Engineer: The target is the Rickettsia addiction module antidote protein of the HigA family: MEPMGISQSKLARDIDVPVTRINNIIKHHRSISPDTALRLGKYFNINPRWWMNMQNQYDLELAEDEGWKITEDRIRTFSMAS

The starting antibody Fv, with heavy (HC) and light (LC) chains each numbered sequentially, is: VH: QVQLQESGPGLVKPSETLSLTCTVSGFLDGPSQYHWVRQAPGKGLEWLGVIFVIGVRYYNTPFTSRLTISVDTSKNQFSLKLSSVTAADTAVYYCARSVGTPLGHWGQGTLVTVSS VL: EIVLTQSPDFQSVTPKEKVTITCRASQSIGSYLHWYQQKPDQSPKLLIKHASTLVSGIPSRFSGSGSGTDFTLTINSLEAEDAATYYCQQAYELPDTFGQGTKLEIK

Analyst: All structures and binding effects here are predictions; none of these binders has been made or assayed.

Engineer: HC Ile54 in CDR-H2 rests against target Ile26. What does Ile54Leu do?

Analyst: It is predicted to be neutral, so the start remains the baseline. Leucine keeps target Ile26 and adds Leu11, suggesting that either aliphatic shape suits this patch.

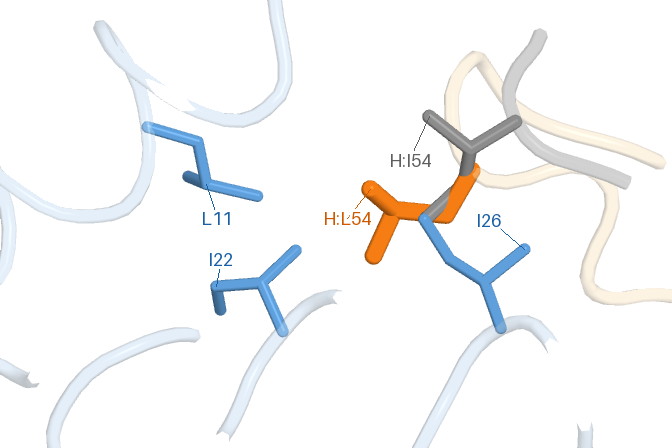
HC Ile54Leu near target Leu11, Ile22 and Ile26, with the old binder overlaid on the new pose (old side chain gray, new orange, target blue). Each close-up shows one of several predicted models, with close polar atoms joined by dashes; some don't hold up in repeat predictions, and the text doesn't count them.

Engineer: What about LC His50Leu with LC Ala91Val? The CDR-L2 histidine hydrogen-bonds to target Asn45, and the CDR-L3 alanine grazes target Asn47 and Trp50.

Analyst: Predicted binding is about the same, and neither edit is kept. Leucine touches target Asn45 without the hydrogen bond, which seems dispensable, while valine stays marginal.

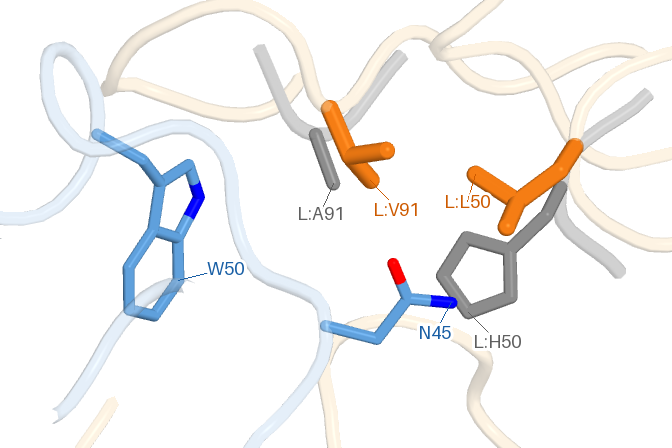
LC His50Leu and Ala91Val with target Asn45 and Trp50.

Engineer: And LC Tyr32Thr with LC Asp96Phe? The CDR-L1 tyrosine contacts target Ile46 and Asn47, hydrogen-bonding to the latter's backbone. The CDR-L3 aspartate hydrogen-bonds to target Trp50.

Analyst: This mutant is predicted to bind more tightly and becomes the baseline. Threonine has no stable contact, while phenylalanine lies against target Trp50. A nonpolar residue here may suit that indole better, though this pair alone cannot assign credit.

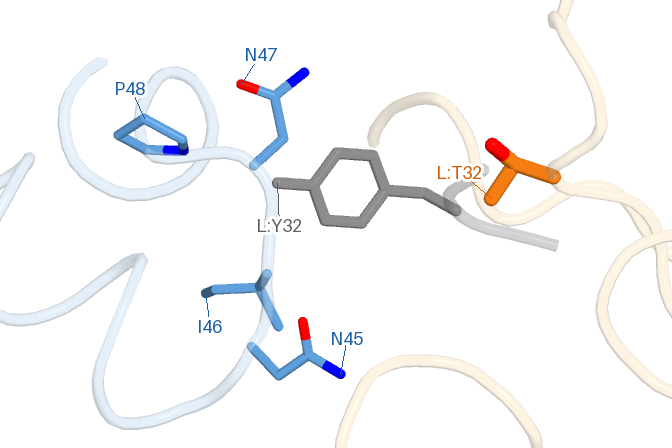
LC Tyr32Thr beside target Asn45, Ile46, Asn47 and Pro48.

Engineer: HC Phe52 in CDR-H2 nestles among target Phe44, Ile46, Trp51 and Met54. How does Phe52Ile fare?

Analyst: It is predicted to impair binding severely. No reliable pose emerges; the smaller, branched side chain probably cannot fill this hydrophobic site as the ring does.

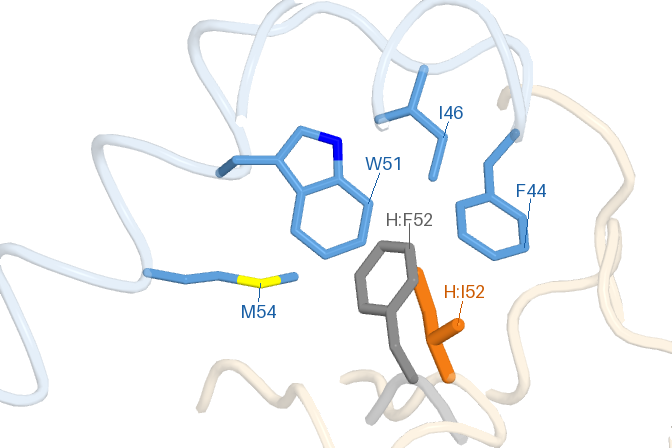
HC Phe52Ile among target Phe44, Ile46, Trp51 and Met54.

Engineer: In the same loop, HC Arg57 only brushes target Met54 and Gln57. What about Arg57Val?

Analyst: The edit is predicted to be strongly deleterious, leaving the binder's placement uncertain. Arginine's sparse contacts don't explain this.

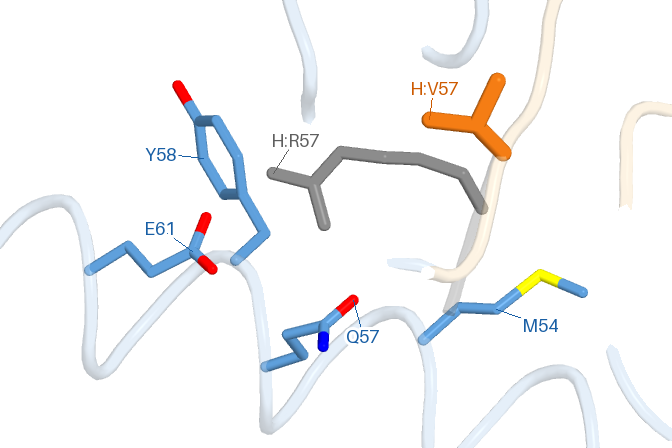
HC Arg57Val near target Met54, Gln57, Tyr58 and Glu61.

Engineer: Consider HC Tyr59Phe with LC Phe96Leu. The CDR-H2 tyrosine's backbone hydrogen-bonds to target Gln57, and LC Phe96 contacts target Trp50.

Analyst: Together they are predicted to be neutral, so the baseline stands. Both interactions persist, presumably because a backbone bond needs no hydroxyl and leucine also offers a nonpolar surface.

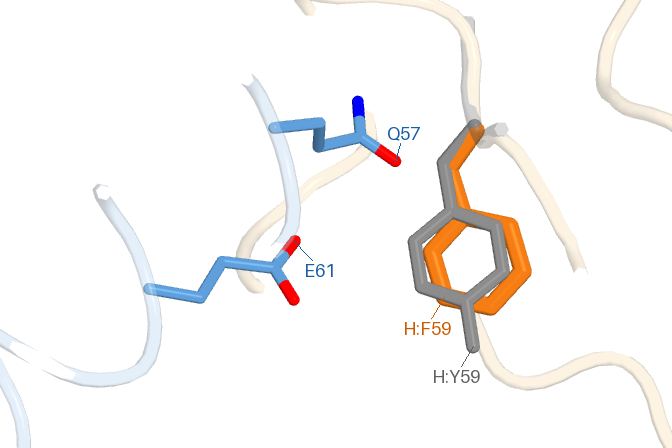
HC Tyr59Phe with target Gln57 and Glu61.

Engineer: What does LC Phe96Trp do at that contact with target Trp50?

Analyst: The mutant is predicted to bind far more weakly and has no dependable pose. Tryptophan may be too bulky for a space that accepts phenylalanine or leucine.

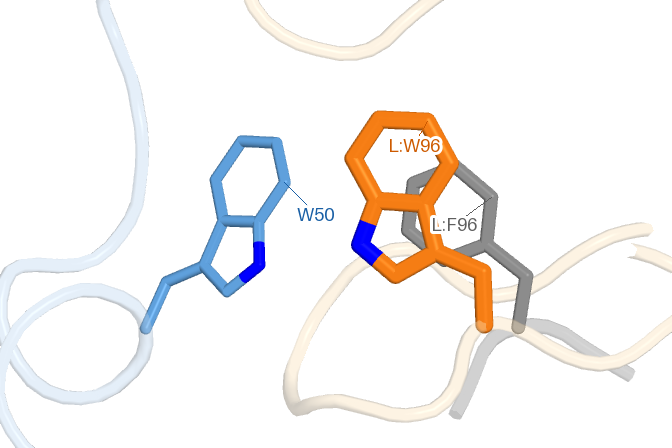
LC Phe96Trp beside target Trp50.

Engineer: LC Thr32 has no lasting target contact. What about Thr32Tyr?

Analyst: That is predicted to improve binding and is carried forward. Tyrosine meets target Asn47 again, probably through its longer reach, and HC Thr101 regains target Ile46. This baseline differs from the start only by LC Asp96Phe, so that edit is predicted to be beneficial by itself.

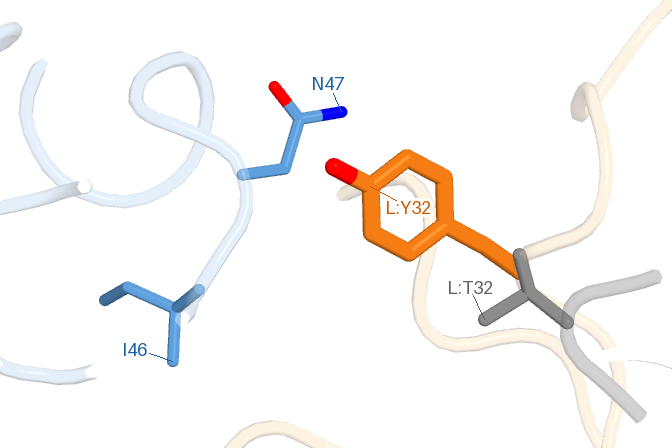
LC Thr32Tyr with target Ile46 and Asn47.

Engineer: How about HC Val56Ile, HC Tyr58Gln and LC Tyr32Gln? In CDR-H2, the valine touches target Trp51 and Met54, and the tyrosine spans target Asn53, Met54 and Gln57. LC Tyr32 meets target Asn47.

Analyst: These are predicted to impair binding greatly, and no clear pose forms. Losing two broad rings may remove needed packing, but the three effects cannot be separated.

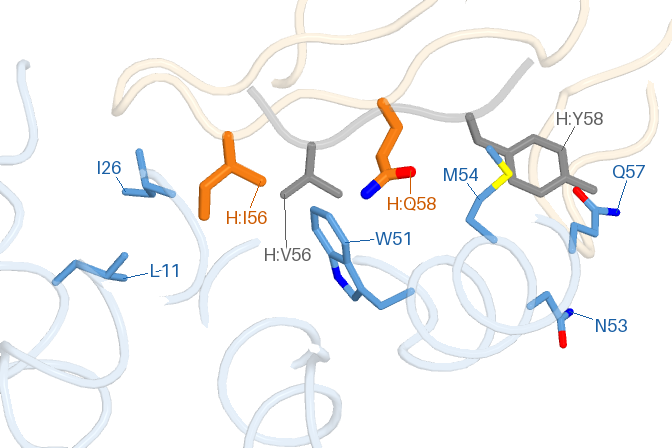
HC Tyr58Gln and Val56Ile near target Trp51, Asn53, Met54 and Gln57.

Engineer: Take HC Tyr34Leu, HC Thr101Asp and LC Phe96Leu. The CDR-H1 tyrosine touches target Met4, the CDR-H3 threonine target Ile46 and Trp50, and the phenylalanine target Trp50.

Analyst: The combination is predicted to be beneficial and becomes the baseline. HC Leu34 makes no consistent contact, while HC Asp101, LC Leu96 and now HC His35 lie against target Trp50. Repacking around that indole may help, but no single edit can take the credit.

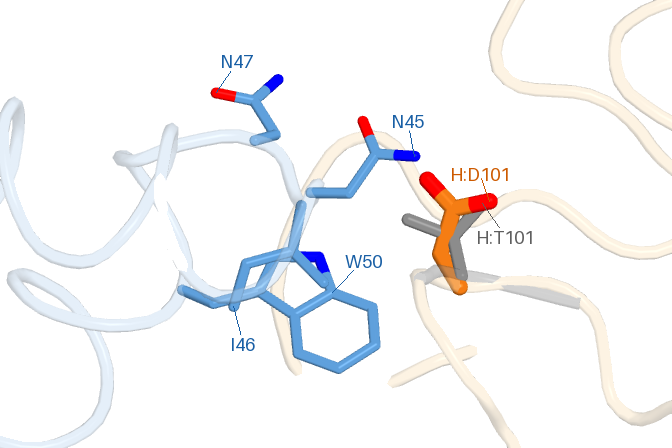
HC Thr101Asp with target Asn45, Ile46, Asn47 and Trp50.

Engineer: In CDR-H3, HC Gly100 skims target Phe44, Asn45 and Ile46, while HC Asp101 contacts target Trp50. What about Gly100Asn with Asp101Val?

Analyst: This pair is predicted to bind much more weakly. Asparagine touches target Asn45 and hydrogen-bonds to it through the binder's backbone, but valine loses target Trp50. The new bond apparently cannot offset what is lost.

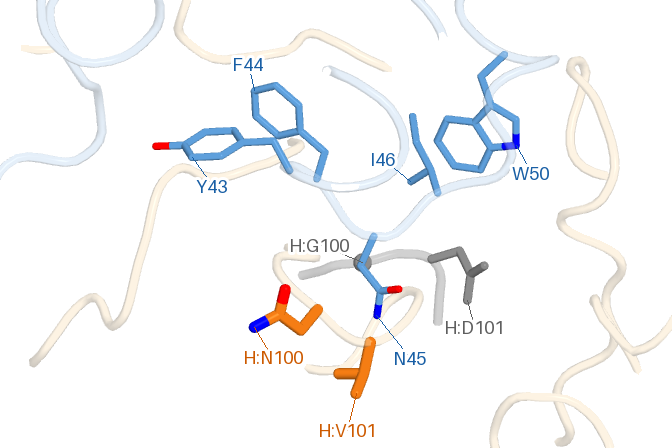
HC Gly100Asn and Asp101Val with target Phe44, Asn45, Ile46 and Trp50.

Engineer: And HC Gly100Ile with HC Asp101Trp, at those same contacts?

Analyst: They are predicted to be highly deleterious, with no trustworthy pose. Two much larger side chains may crowd the loop against the target.

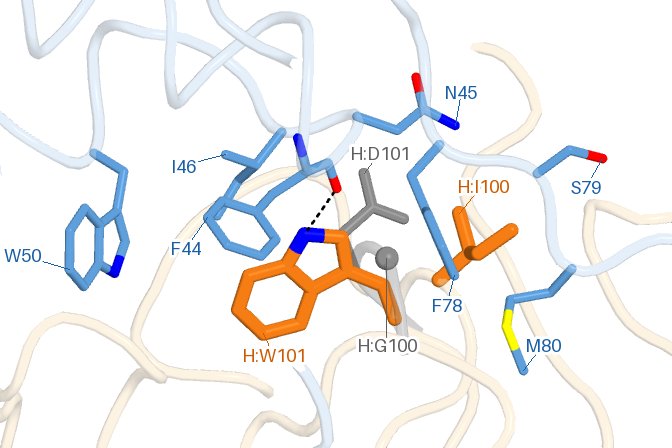
HC Asp101Trp and Gly100Ile near target Phe44, Asn45, Ile46 and Trp50.

Engineer: What does HC Gly100Met do alone, beside target Phe44, Asn45 and Ile46?

Analyst: It is predicted to impair binding sharply. Methionine reaches target Asn45, but the binder moves and HC Asp101 loses target Trp50. Glycine's small size or backbone freedom probably lets this loop sit close.

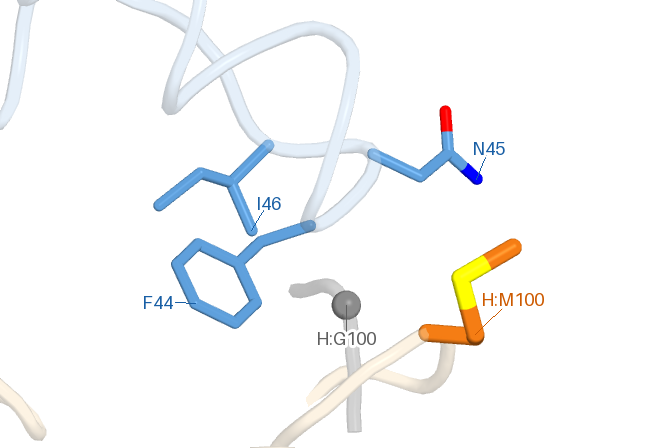
HC Gly100Met with target Phe44, Asn45 and Ile46.

Engineer: Consider HC Leu28Trp, HC Asp101Tyr and LC Ala91Tyr. The CDR-H1 leucine rests on target Met4; the aspartate touches target Trp50, to which the alanine's backbone hydrogen-bonds.

Analyst: The mutant is predicted to bind far more weakly. Tryptophan covers target Pro3 and Met4, LC Tyr91 keeps the backbone bond, and HC Tyr101 trades target Trp50 for Asn45. That trade may be costly, though the other edits could contribute.

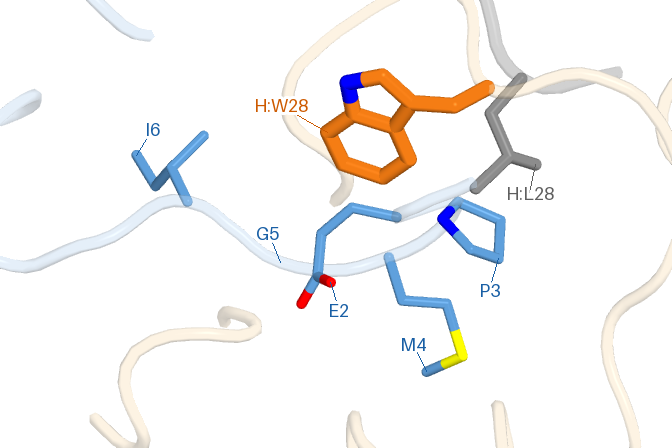
HC Leu28Trp beside target Glu2, Pro3, Met4, Gly5 and Ile6.

Engineer: LC Leu94 in CDR-L3 lies against target Trp50, Asn53 and Met54, and its backbone hydrogen-bonds to that asparagine. What about Leu94Asn?

Analyst: This edit is predicted to be severely deleterious. LC Asn94 touches target Trp50 and bonds to its backbone but loses target Asn53 and Met54, while HC His35 and Asp101 leave the indole. A polar amide seems a poor substitute for leucine's hydrophobic surface.

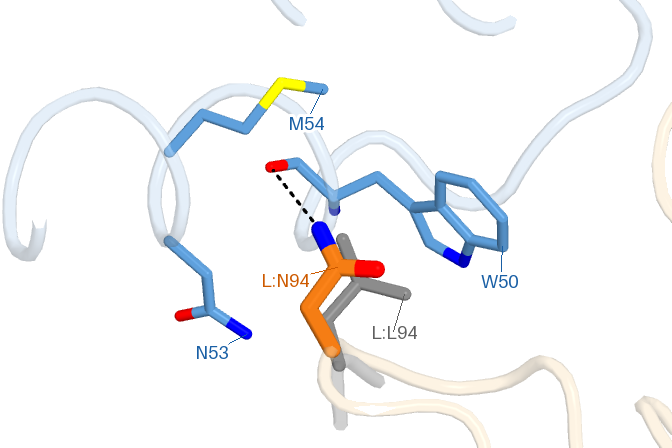
LC Leu94Asn with target Trp50, Asn53 and Met54.

Engineer: How do HC Tyr58Arg, HC Gly100Pro and LC Leu96Gln fare? The tyrosine covers target Asn53, Met54 and Gln57, the glycine grazes target Phe44 through Ile46, and the leucine contacts target Trp50.

Analyst: They are predicted to impair binding heavily, and the pose is unresolved. Polar replacements may spoil the packing and proline may distort the loop, but none can be singled out.

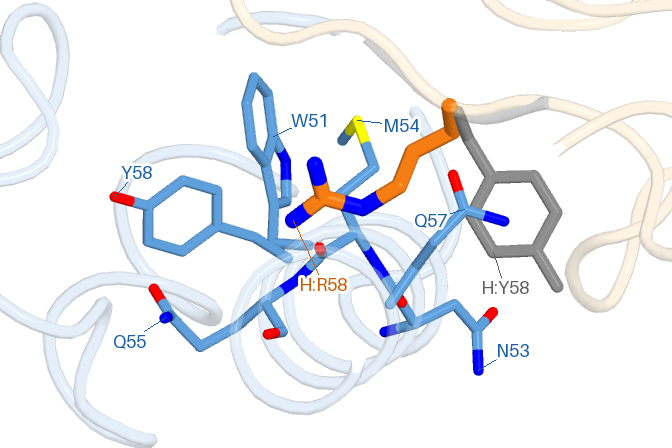
HC Tyr58Arg overlaid on the earlier design's pose, near target Trp51, Asn53, Met54 and Gln57.

Engineer: What about HC Gln33Leu, HC Val56His and LC Leu94Thr? The CDR-H1 glutamine brushes target Phe44, the valine meets target Trp51 and Met54, and the leucine target Trp50, Asn53 and Met54.

Analyst: This mutant is predicted to bind much more weakly. HC Leu33 gains target Ile46 and Trp50, histidine moves to target Ile25 and His29, and threonine touches target Trp50 and hydrogen-bonds to Asn53. The lost contacts with target Trp51 and Met54 may outweigh the gains.

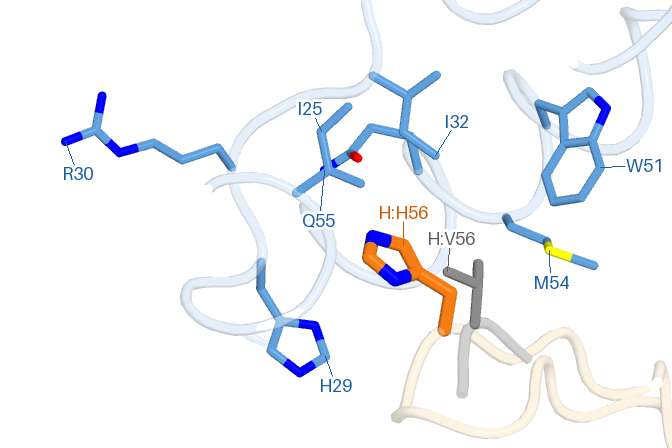
HC Val56His near target Ile25, His29, Trp51 and Met54.

Engineer: Which design is best overall?

Analyst: The baseline carrying HC Tyr34Leu, HC Thr101Asp and LC Asp96Leu, which is predicted to bind far more tightly than the start: VH: QVQLQESGPGLVKPSETLSLTCTVSGFLDGPSQLHWVRQAPGKGLEWLGVIFVIGVRYYNTPFTSRLTISVDTSKNQFSLKLSSVTAADTAVYYCARSVGDPLGHWGQGTLVTVSS VL: EIVLTQSPDFQSVTPKEKVTITCRASQSIGSYLHWYQQKPDQSPKLLIKHASTLVSGIPSRFSGSGSGTDFTLTINSLEAEDAATYYCQQAYELPLTFGQGTKLEIK

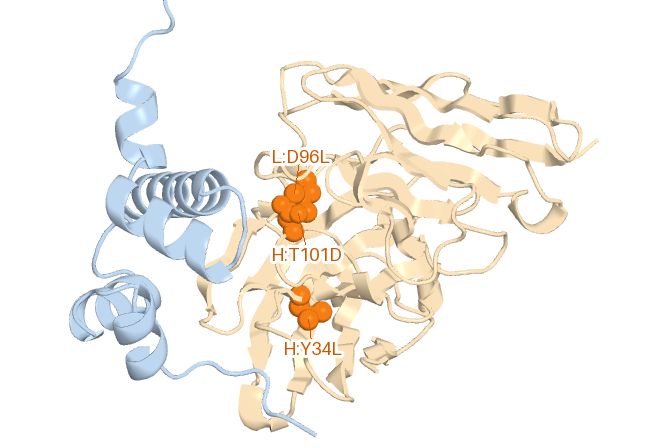
The final complex, with the target pale blue, the binder pale orange and side chains differing from the start as orange spheres.

Engineer: What does this target want from a binder?

Analyst: The predictions favor close, largely nonpolar packing around target Trp50, Trp51 and Met54. That means an aromatic HC Phe52, hydrophobic LC Leu94, leucine or phenylalanine at LC 96, and probably HC Val56 and Tyr58. HC 54 accepts isoleucine or leucine against target Ile26, and LC Tyr32 suits target Asn47. They also favor retaining HC Arg57 and Gly100, with HC Leu34 and Asp101 supported only in combination with LC Leu96.

They disfavor adding a side chain at HC 100, tryptophan or aspartate at LC 96, polar residues at LC 94, and gaining peripheral contacts at the expense of the hydrophobic center.